# Shaping a nanobody against a phage-related protein

The target was a phage-related protein, possibly a single domain of it: MKESLIQKKILDFLKKRGCYAVKVIAANESGTPDILACCNGKFVGIEVKAGRNKPTKLQMHKLEKIKEAAGISMVAYSVEDVEKMLEDDNG

The starting nanobody, numbered sequentially along its chain, was: QVQLVESGGGLVQTGGSLRLSCAASGRTSSLSVMGWFRQAPGKEREFVSSINLYNGYTFYANSVKGRFTISRDNAKNTVYLQMNSLKAEDTAVYYCAASPFFTTRGYDPDFLDYWGQGTQVTVSS

Predicted complex (target, then binder):
């Protein structure tokens, strides 16, 4: 599945869940995550990957900065990855 | 950057129990998932269990569901694997694994970045 299709599915999922979510087209910093969102008052950054691709060091660094600022950050290969990161544990 | 140390392995009879521990050290605040794999002689390393460190959601291989329980102590940067009703086929070296990023593809060892040295579990009749 192409990365762009995965991004679209994630955006649709986030919006359906009630998040304010955008695809980042341009930013003044390299390595900015592909998707930024606000979900229940929390800042969320998502780097999207397809297949066996891994985030670069810079992408990982930027995601860590979000965590250090008390946000939620993740690398996602599917909507299910996002779903499981945002899901409260019911069992 | 992250070191993982397993403990708690040993010899146990069929039907017995063991509890494995994996302590993480180093840049542990970056970790999003920790889990367990195992490798029996002559076999490939296979997924056993994992836990999402952010929300506590757990995953299990079908062969261990209902018998093994993964848990965490985030304050100690430690995960545990409680292994009950042990069978001969559970005999293996058990490896702790971790990654800064969670994925539902974490059953594939290629998606785990850090690995421990392993602890031997032997289940005898």
């Amino acid at each position: 599945m192409k990365e762009s299709l995965i991004q679209k599915k994630i955006l649709d999922f986030l919006k359906k869940r009630g998040c304010y979510a955008v695809k980042v087209i341009a930013a003044n910093e390299s390595g900015t995550p592909d998707i930024l969102a606000c979900c229940n008052g929390k800042f969320v950054g998502i780097e999207v990957k397809a297949g066996r691709n891994k985030p670069t060091k810079l992408q990982m660094h930027k995601l860590e900065k979000i965590k250090e600022a008390a946000g939620i950050s993740m690398v996602a290969y599917s909507v299910e990855d996002v779903e499981k990161m945002l899901e409260d544990d019911n069992g | 950057q992250v070191q993982l140390v397993e403990s708690g392995g040993g010899l146990v009879q069929t039907g017995g129990s063991l509890r494995l521990s994996c302590a993480a050290s180093g840049r542990t605040s970056s970790l999003s998932v920790m889990g367990w794999f195992r490798q029996a002689p002559g076999k490939e390393r296979e997924f056993v269990s994992s836990i999402n460190l952010y929300n506590g959601y757990t995953f299990y291989a079908n062969s261990v569901k209902g018998r093994f329980t993964i848990s965490r102590d985030n304050a100690k940067n430690t995960v545990y694997l409680q292994m009950n009703s042990l069978k001969a086929e559970d005999t293996a070296v058990y490896y702790c694994a971790a990654s800064p990023f969670f994925t539902t593809r974490g059953y594939d060892p290629d998606f785990l970045d850090y690995w421990g040295q392993g602890t031997q579990v032997t289940v005898s009749s």

All structures and binding effects were computed, not measured.

## CDR3 and the neighboring CDR2

Candidate 1 made the nanobody mutation Asp108→Gly, and predicted affinity decreased sharply. Asp108, in CDR3, had formed a salt bridge with target Arg52, and without it no reliable binding mode emerged. Glycine removes the charge and loosens the backbone, and either could have mattered. The starting design remained the baseline.

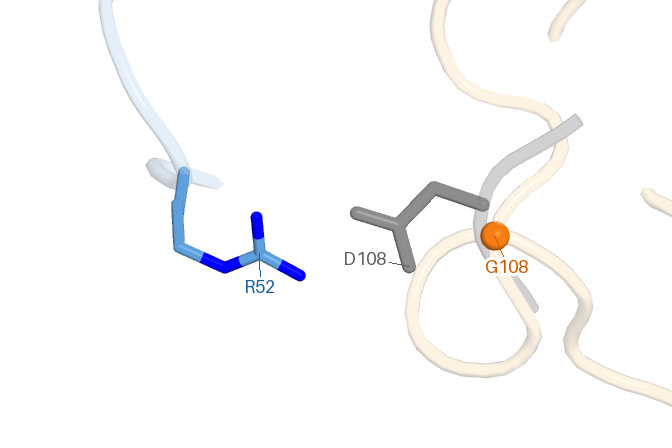
Asp108→Gly is overlaid on the earlier pose near target Arg52, with the old side chain gray, the new one orange and the target blue. Only one of the repeated predictions is pictured each time, with dashes for its possible hydrogen bonds; a bond that most other predictions lack is treated as absent in the text.

Candidate 2, Leu31→Ile + Pro100→Arg + Phe101→Ile, was expected to be a weaker binder. Position 31 still only grazed target Lys67. Arg100 traded packing on target Met60 for a salt bridge with Glu64, while Ile101 left target Pro55 and Val75 for a patch around Leu63 and Met74. The binder lost its Arg27 salt bridge and Thr103 hydrogen bond, which may have outweighed the gains.

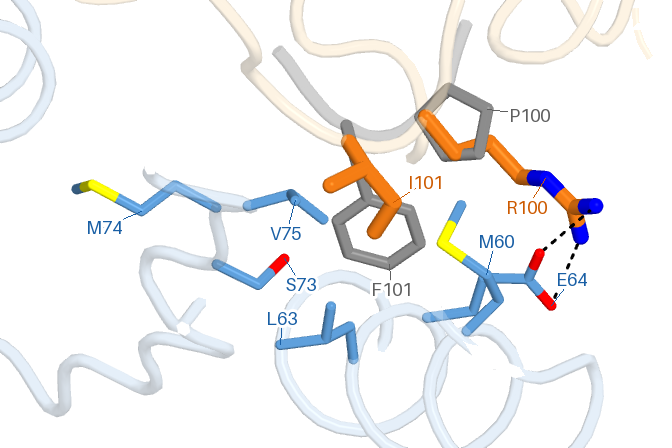
Phe101→Ile + Pro100→Arg is shown near target Met60, Leu63, Glu64 and Met74, with the old binder overlaid on the new pose.

Candidate 3, Phe101→Trp + Thr103→Tyr + Asp108→Ile, was predicted to be severely damaging. The complex could not be modelled confidently. Two side chains had grown and the charge facing target Arg52 was gone, but these effects could not be separated.

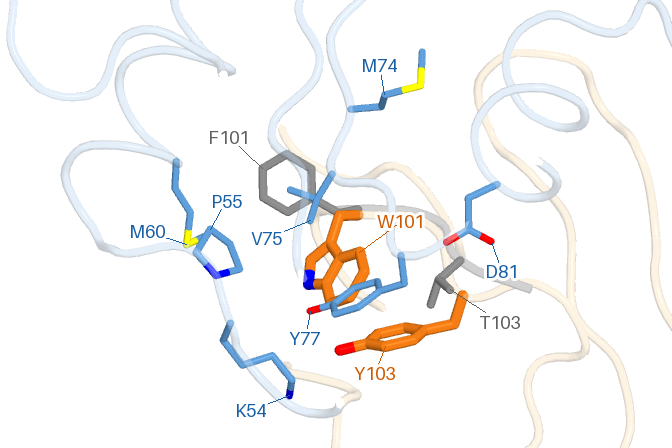
Phe101→Trp + Thr103→Tyr is overlaid on the earlier pose near target Pro55, Val75 and Asp81.

With candidate 4, Asn52→Trp, predicted affinity increased. The CDR2 asparagine had only brushed target Lys84 and Met85, whereas tryptophan packed against both and against Met74. A broad indole ring probably suited these methionines and the lysine's hydrocarbon stem. The pose shifted: binder Pro100 settled against target Glu64 and Lys67, while binder Arg27 lost its salt bridge and Tyr54 its packing. This became the baseline.

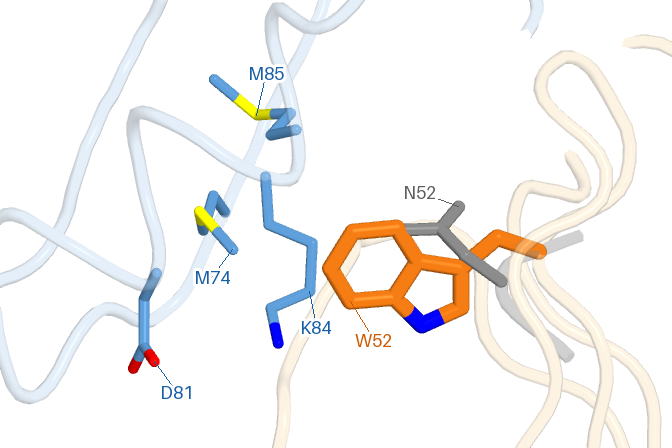
Asn52→Trp is shown with target Met74, Asp81, Lys84 and Met85.

## The CDR1 edge

Candidate 5, Arg27→Lys, was predicted to be tolerated, with essentially no change. Arginine now barely reached target Glu68, and lysine made no lasting contact, so little seemed to be at stake. The baseline kept Arg27.

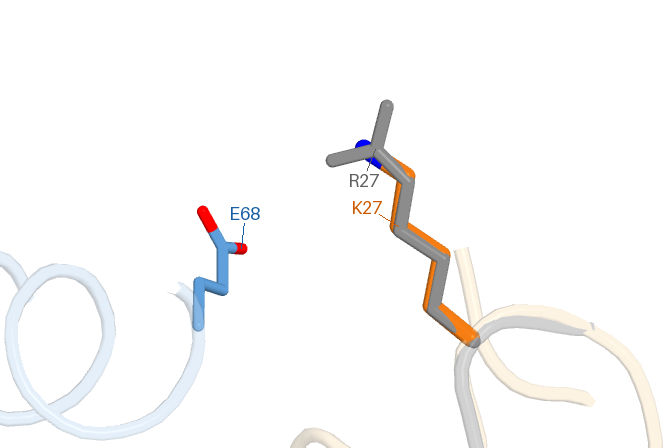
Arg27→Lys is shown beside target Glu68.

## Around target Lys54, Val75 and Asp81

For candidate 6, Phe101→Met + Thr103→Asp + Asp110→Glu, the predicted effect was strongly negative. In the baseline, Phe101 rested on target Met60, Leu63, Ser73 and Val75, Thr103 hydrogen-bonded to the backbone of target Val75, and Asp110 paired with target Lys54. Altering all three left no dependable pose from which to assign blame.

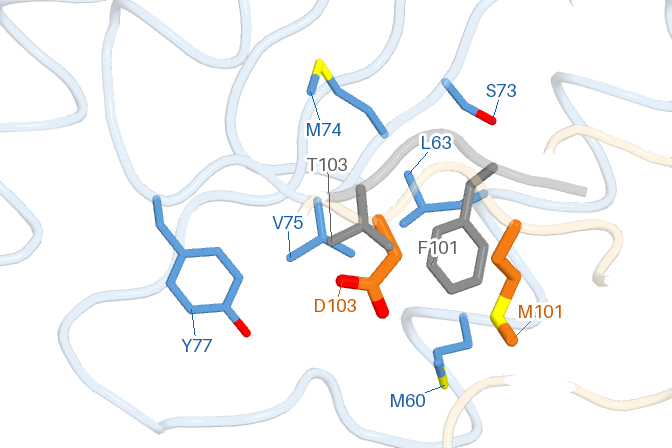
Phe101→Met + Thr103→Asp is shown with target Met60, Leu63, Val75 and Tyr77.

Candidate 7, Phe101→Tyr + Thr104→Arg + Asp110→Glu, was expected to be a much weaker binder. Its placement on the target was uncertain. A hydroxyl may have fitted poorly in Phe101's largely nonpolar site, but the mutations also replaced the threonine bonded to target Asp81 and lengthened an acid paired with target Lys54.

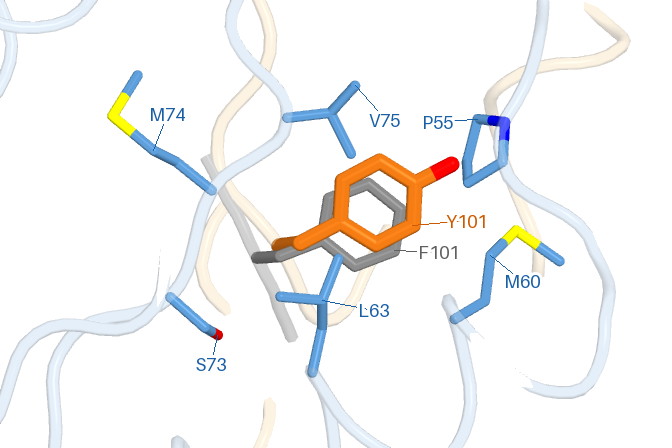
Phe101→Tyr is shown among target Pro55, Met60, Leu63 and Val75.

In candidate 8, Tyr54→Phe + Asp108→Asn, predicted affinity decreased. Binder position 54 made only glancing contacts with either ring. Asp108, however, had formed a salt bridge with target Lys54, which the similarly sized but neutral asparagine scarcely touched. Lost charge was the likelier cause.

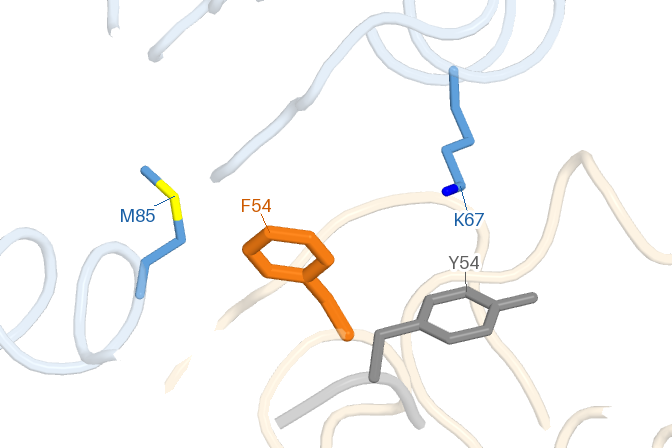
Tyr54→Phe is shown with target Lys67 and Met85.

Candidate 9, Thr104→Lys + Asp110→Tyr, was predicted to be highly damaging. Long or bulky side chains replaced the short partners of target Asp81 and Lys54, and no convincing complex resulted. Either substitution could have been responsible.

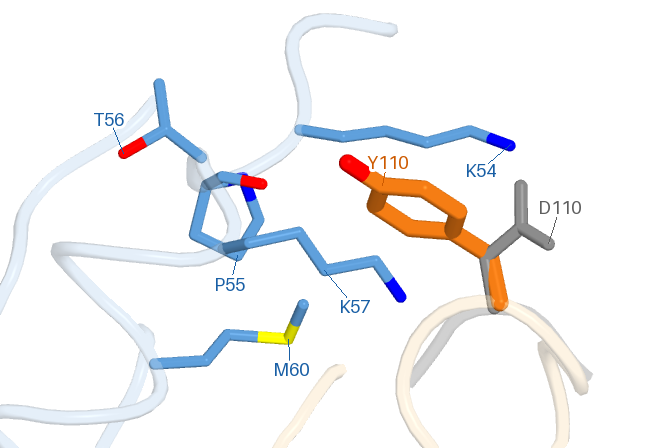
Asp110→Tyr is overlaid on the earlier pose near target Lys54, Pro55 and Lys57.

Candidate 10, Arg105→Pro, brought a large decrease in predicted affinity. Arg105 had hydrogen-bonded to the backbone of target Gly51 and lain against Tyr77. Proline cannot donate a hydrogen bond and restricts the loop's shape, which might explain why no trustworthy pose was found.

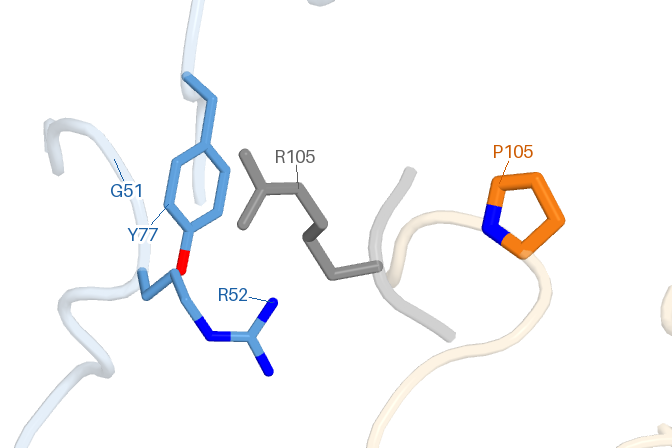
Arg105→Pro is overlaid on the earlier pose beside target Gly51, Arg52 and Tyr77.

Candidate 11, Tyr54→Leu + Thr104→Arg, had a negative predicted effect. Leu54 stayed marginal, skimming target Ile72 and Met85. Arg104 exchanged threonine's hydrogen bond to target Asp81 for salt bridges with Glu80 and Asp81. These contacts looked favorable and did not explain the result.

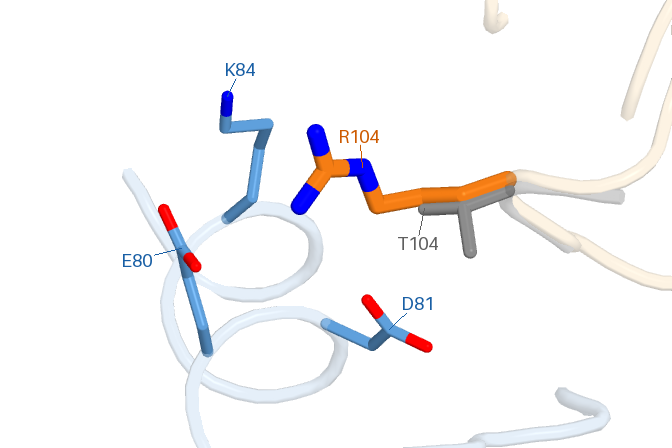
Thr104→Arg is shown with target Glu80, Asp81 and Lys84.

Candidate 12, Trp52→Asn + Thr103→Ala, was expected to bind far more weakly. It gave up both the indole and the hydroxyl that could bond to target Val75, and lacked a credible pose. Since the starting design had docked with Asn52, the loss of Thr103 probably contributed.

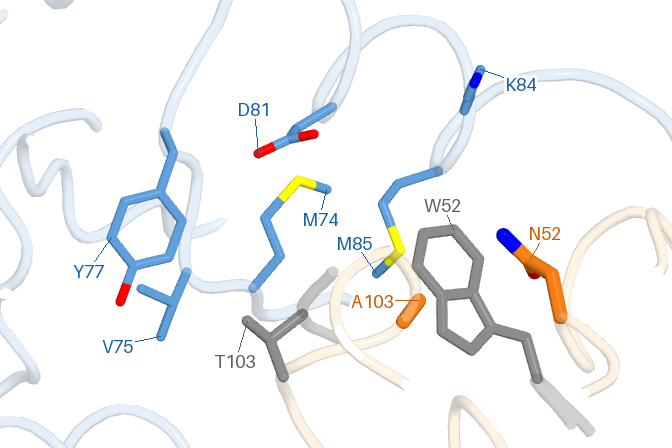
Trp52→Asn + Thr103→Ala is shown with target Met74, Val75, Lys84 and Met85.

## The rim and the target's C-terminal helix

Candidate 13, Arg27→Tyr + Tyr54→Ser + Phe111→Leu, was predicted to be advantageous. Tyr27 packed against target Glu68 and hydrogen-bonded to its backbone, where arginine had hardly made contact. Ser54 remained peripheral, and Leu111 kept the packing on target Lys54 and Pro55 but lost Tyr77. The binder's Pro100 backbone also gained a hydrogen bond to target Ser73. Tyr27 was a plausible contributor, though no mutation was isolated. All three entered the baseline.

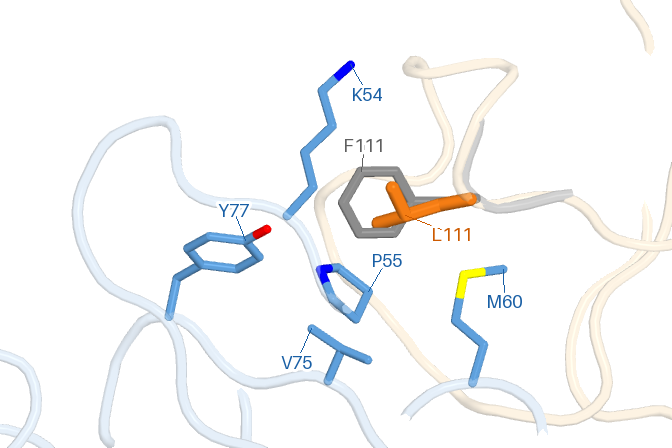
Phe111→Leu is shown with target Lys54, Pro55 and Tyr77.

Candidate 14, Asn55→Arg + Phe102→Tyr, was expected to be a stronger binder. Asn55 had bonded to the backbone of target Lys84. Arginine instead hydrogen-bonded to the backbones of target Glu87 and Asp88 and to Asn90, around a helix end where exposed carbonyls generally welcome positive charge.

Tyr102 preserved phenylalanine's packing on target Ile72, Met74 and Met85 and its backbone pairing with Ser73 and Val75, while adding hydrogen bonds to target Asp88 and Asp89. Binder Trp52 and Ser54 also engaged Asp88, although binder Arg72 lost a salt bridge and Pro100 its new hydrogen bond. The fuller grip on the helix probably explained the gain, and both mutations joined the baseline.

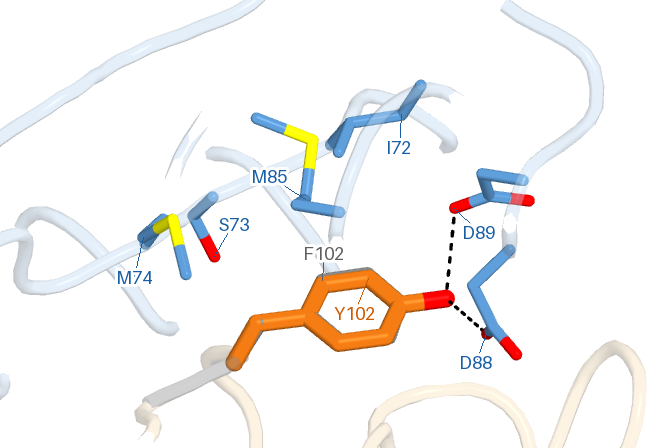
Phe102→Tyr is shown with target Ile72, Met74, Met85, Asp88 and Asp89.

## The helices bearing target Glu64 and Asp88

With candidate 15, Pro100→Ser + Tyr114→Gly, predicted affinity decreased steeply. Ser100 still touched target Lys67 but no longer Glu64, and Gly114 lost tyrosine's hydrogen bond to that same glutamate. Both mutations may also have made CDR3 more flexible.

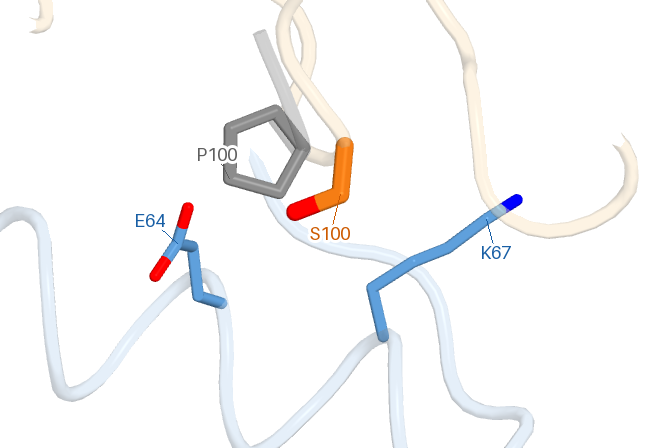
Pro100→Ser is shown with target Glu64 and Lys67.

The predicted effect of candidate 16, Ser30→Tyr + Arg55→Glu, was strongly negative. Tyr30 turned faint CDR1 contacts into packing on target Lys67 and Glu68. Glu55, however, lost arginine's hydrogen bonds and put a negative charge near target Glu87, Asp88 and Asp89. Repulsion there was a likely cause, although the mutation was not tested alone.

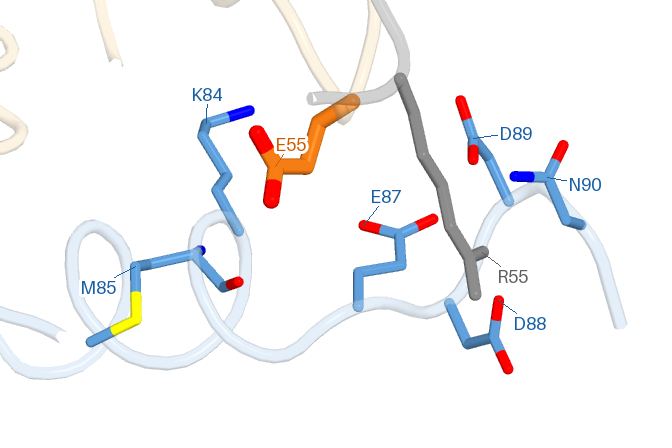
Arg55→Glu is shown near target Glu87, Asp88, Asp89 and Asn90.

Candidate 17, Pro100→Arg, was predicted to be damaging. Arginine kept proline's contacts with target Glu64 and Lys67 and added a salt bridge with Glu68. Elsewhere, binder Tyr114 lost its hydrogen bond, and Tyr102 and Leu111 lost some packing. Proline's value may therefore have lain in holding the loop's shape.

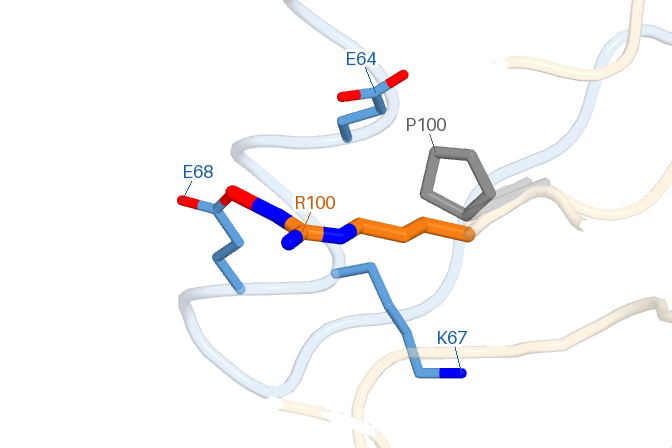
Pro100→Arg is shown with target Glu64, Lys67 and Glu68.

Candidate 18, Pro100→Leu + Tyr102→Arg, was expected to be a far weaker binder. Leu100 lost contact with target Lys67. Arg102 kept the backbone pairing and formed a salt bridge with target Asp89, but let go of Asp88. Binder Trp52, Arg55 and Tyr57 also lost contacts, suggesting that the disturbance spread to CDR2.

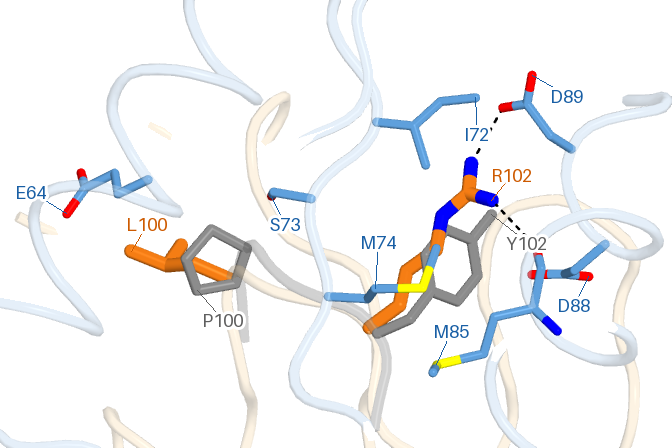
Tyr102→Arg + Pro100→Leu is shown with target Glu64, Met74, Met85, Asp88 and Asp89.

## The whole interface

The best design was candidate 14, expected to be a much stronger binder than the start, with a confidently modelled interface. It carried Arg27→Tyr + Asn52→Trp + Tyr54→Ser + Asn55→Arg + Phe102→Tyr + Phe111→Leu.

Its sequence was: QVQLVESGGGLVQTGGSLRLSCAASGYTSSLSVMGWFRQAPGKEREFVSSIWLSRGYTFYANSVKGRFTISRDNAKNTVYLQMNSLKAEDTAVYYCAASPFYTTRGYDPDLLDYWGQGTQVTVSS

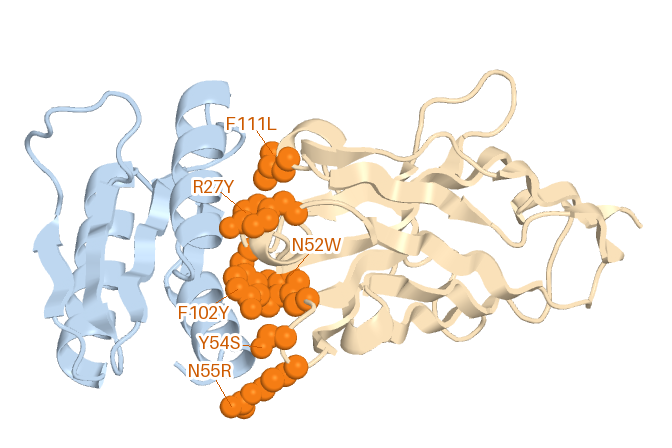
The final complex is shown with the target pale blue, the binder pale orange and side chains that differ from the start as orange spheres.

The predictions favored an aromatic core on the binder: Trp52 against target Met74 and Met85, Phe101 against target Met60, Leu63 and Val75, and Tyr102 paired with the target strand while reaching its acidic helix. Around that core, they favored Arg55 at the helix end, a rigid Pro100, compact Thr104 facing target Asp81, Arg105 beside target Gly51 and Tyr77, and Asp108 and Asp110 facing target Lys54. Binder Tyr27 and Tyr114 supplied hydrogen bonds to target Glu68 and Glu64. Single mutations supported the choices at positions 52, 100, 105 and 108, while the others rested on combined changes.

The predictions disfavored replacing binder Pro100, putting proline at 105 or removing the charge at 108, and, less certainly, placing an acid at 55 or altering Phe101, Thr103, Thr104 or Asp110. A new salt bridge was not enough: candidates that gained one through arginine at 100, 102 or 104 all had lower predicted affinity.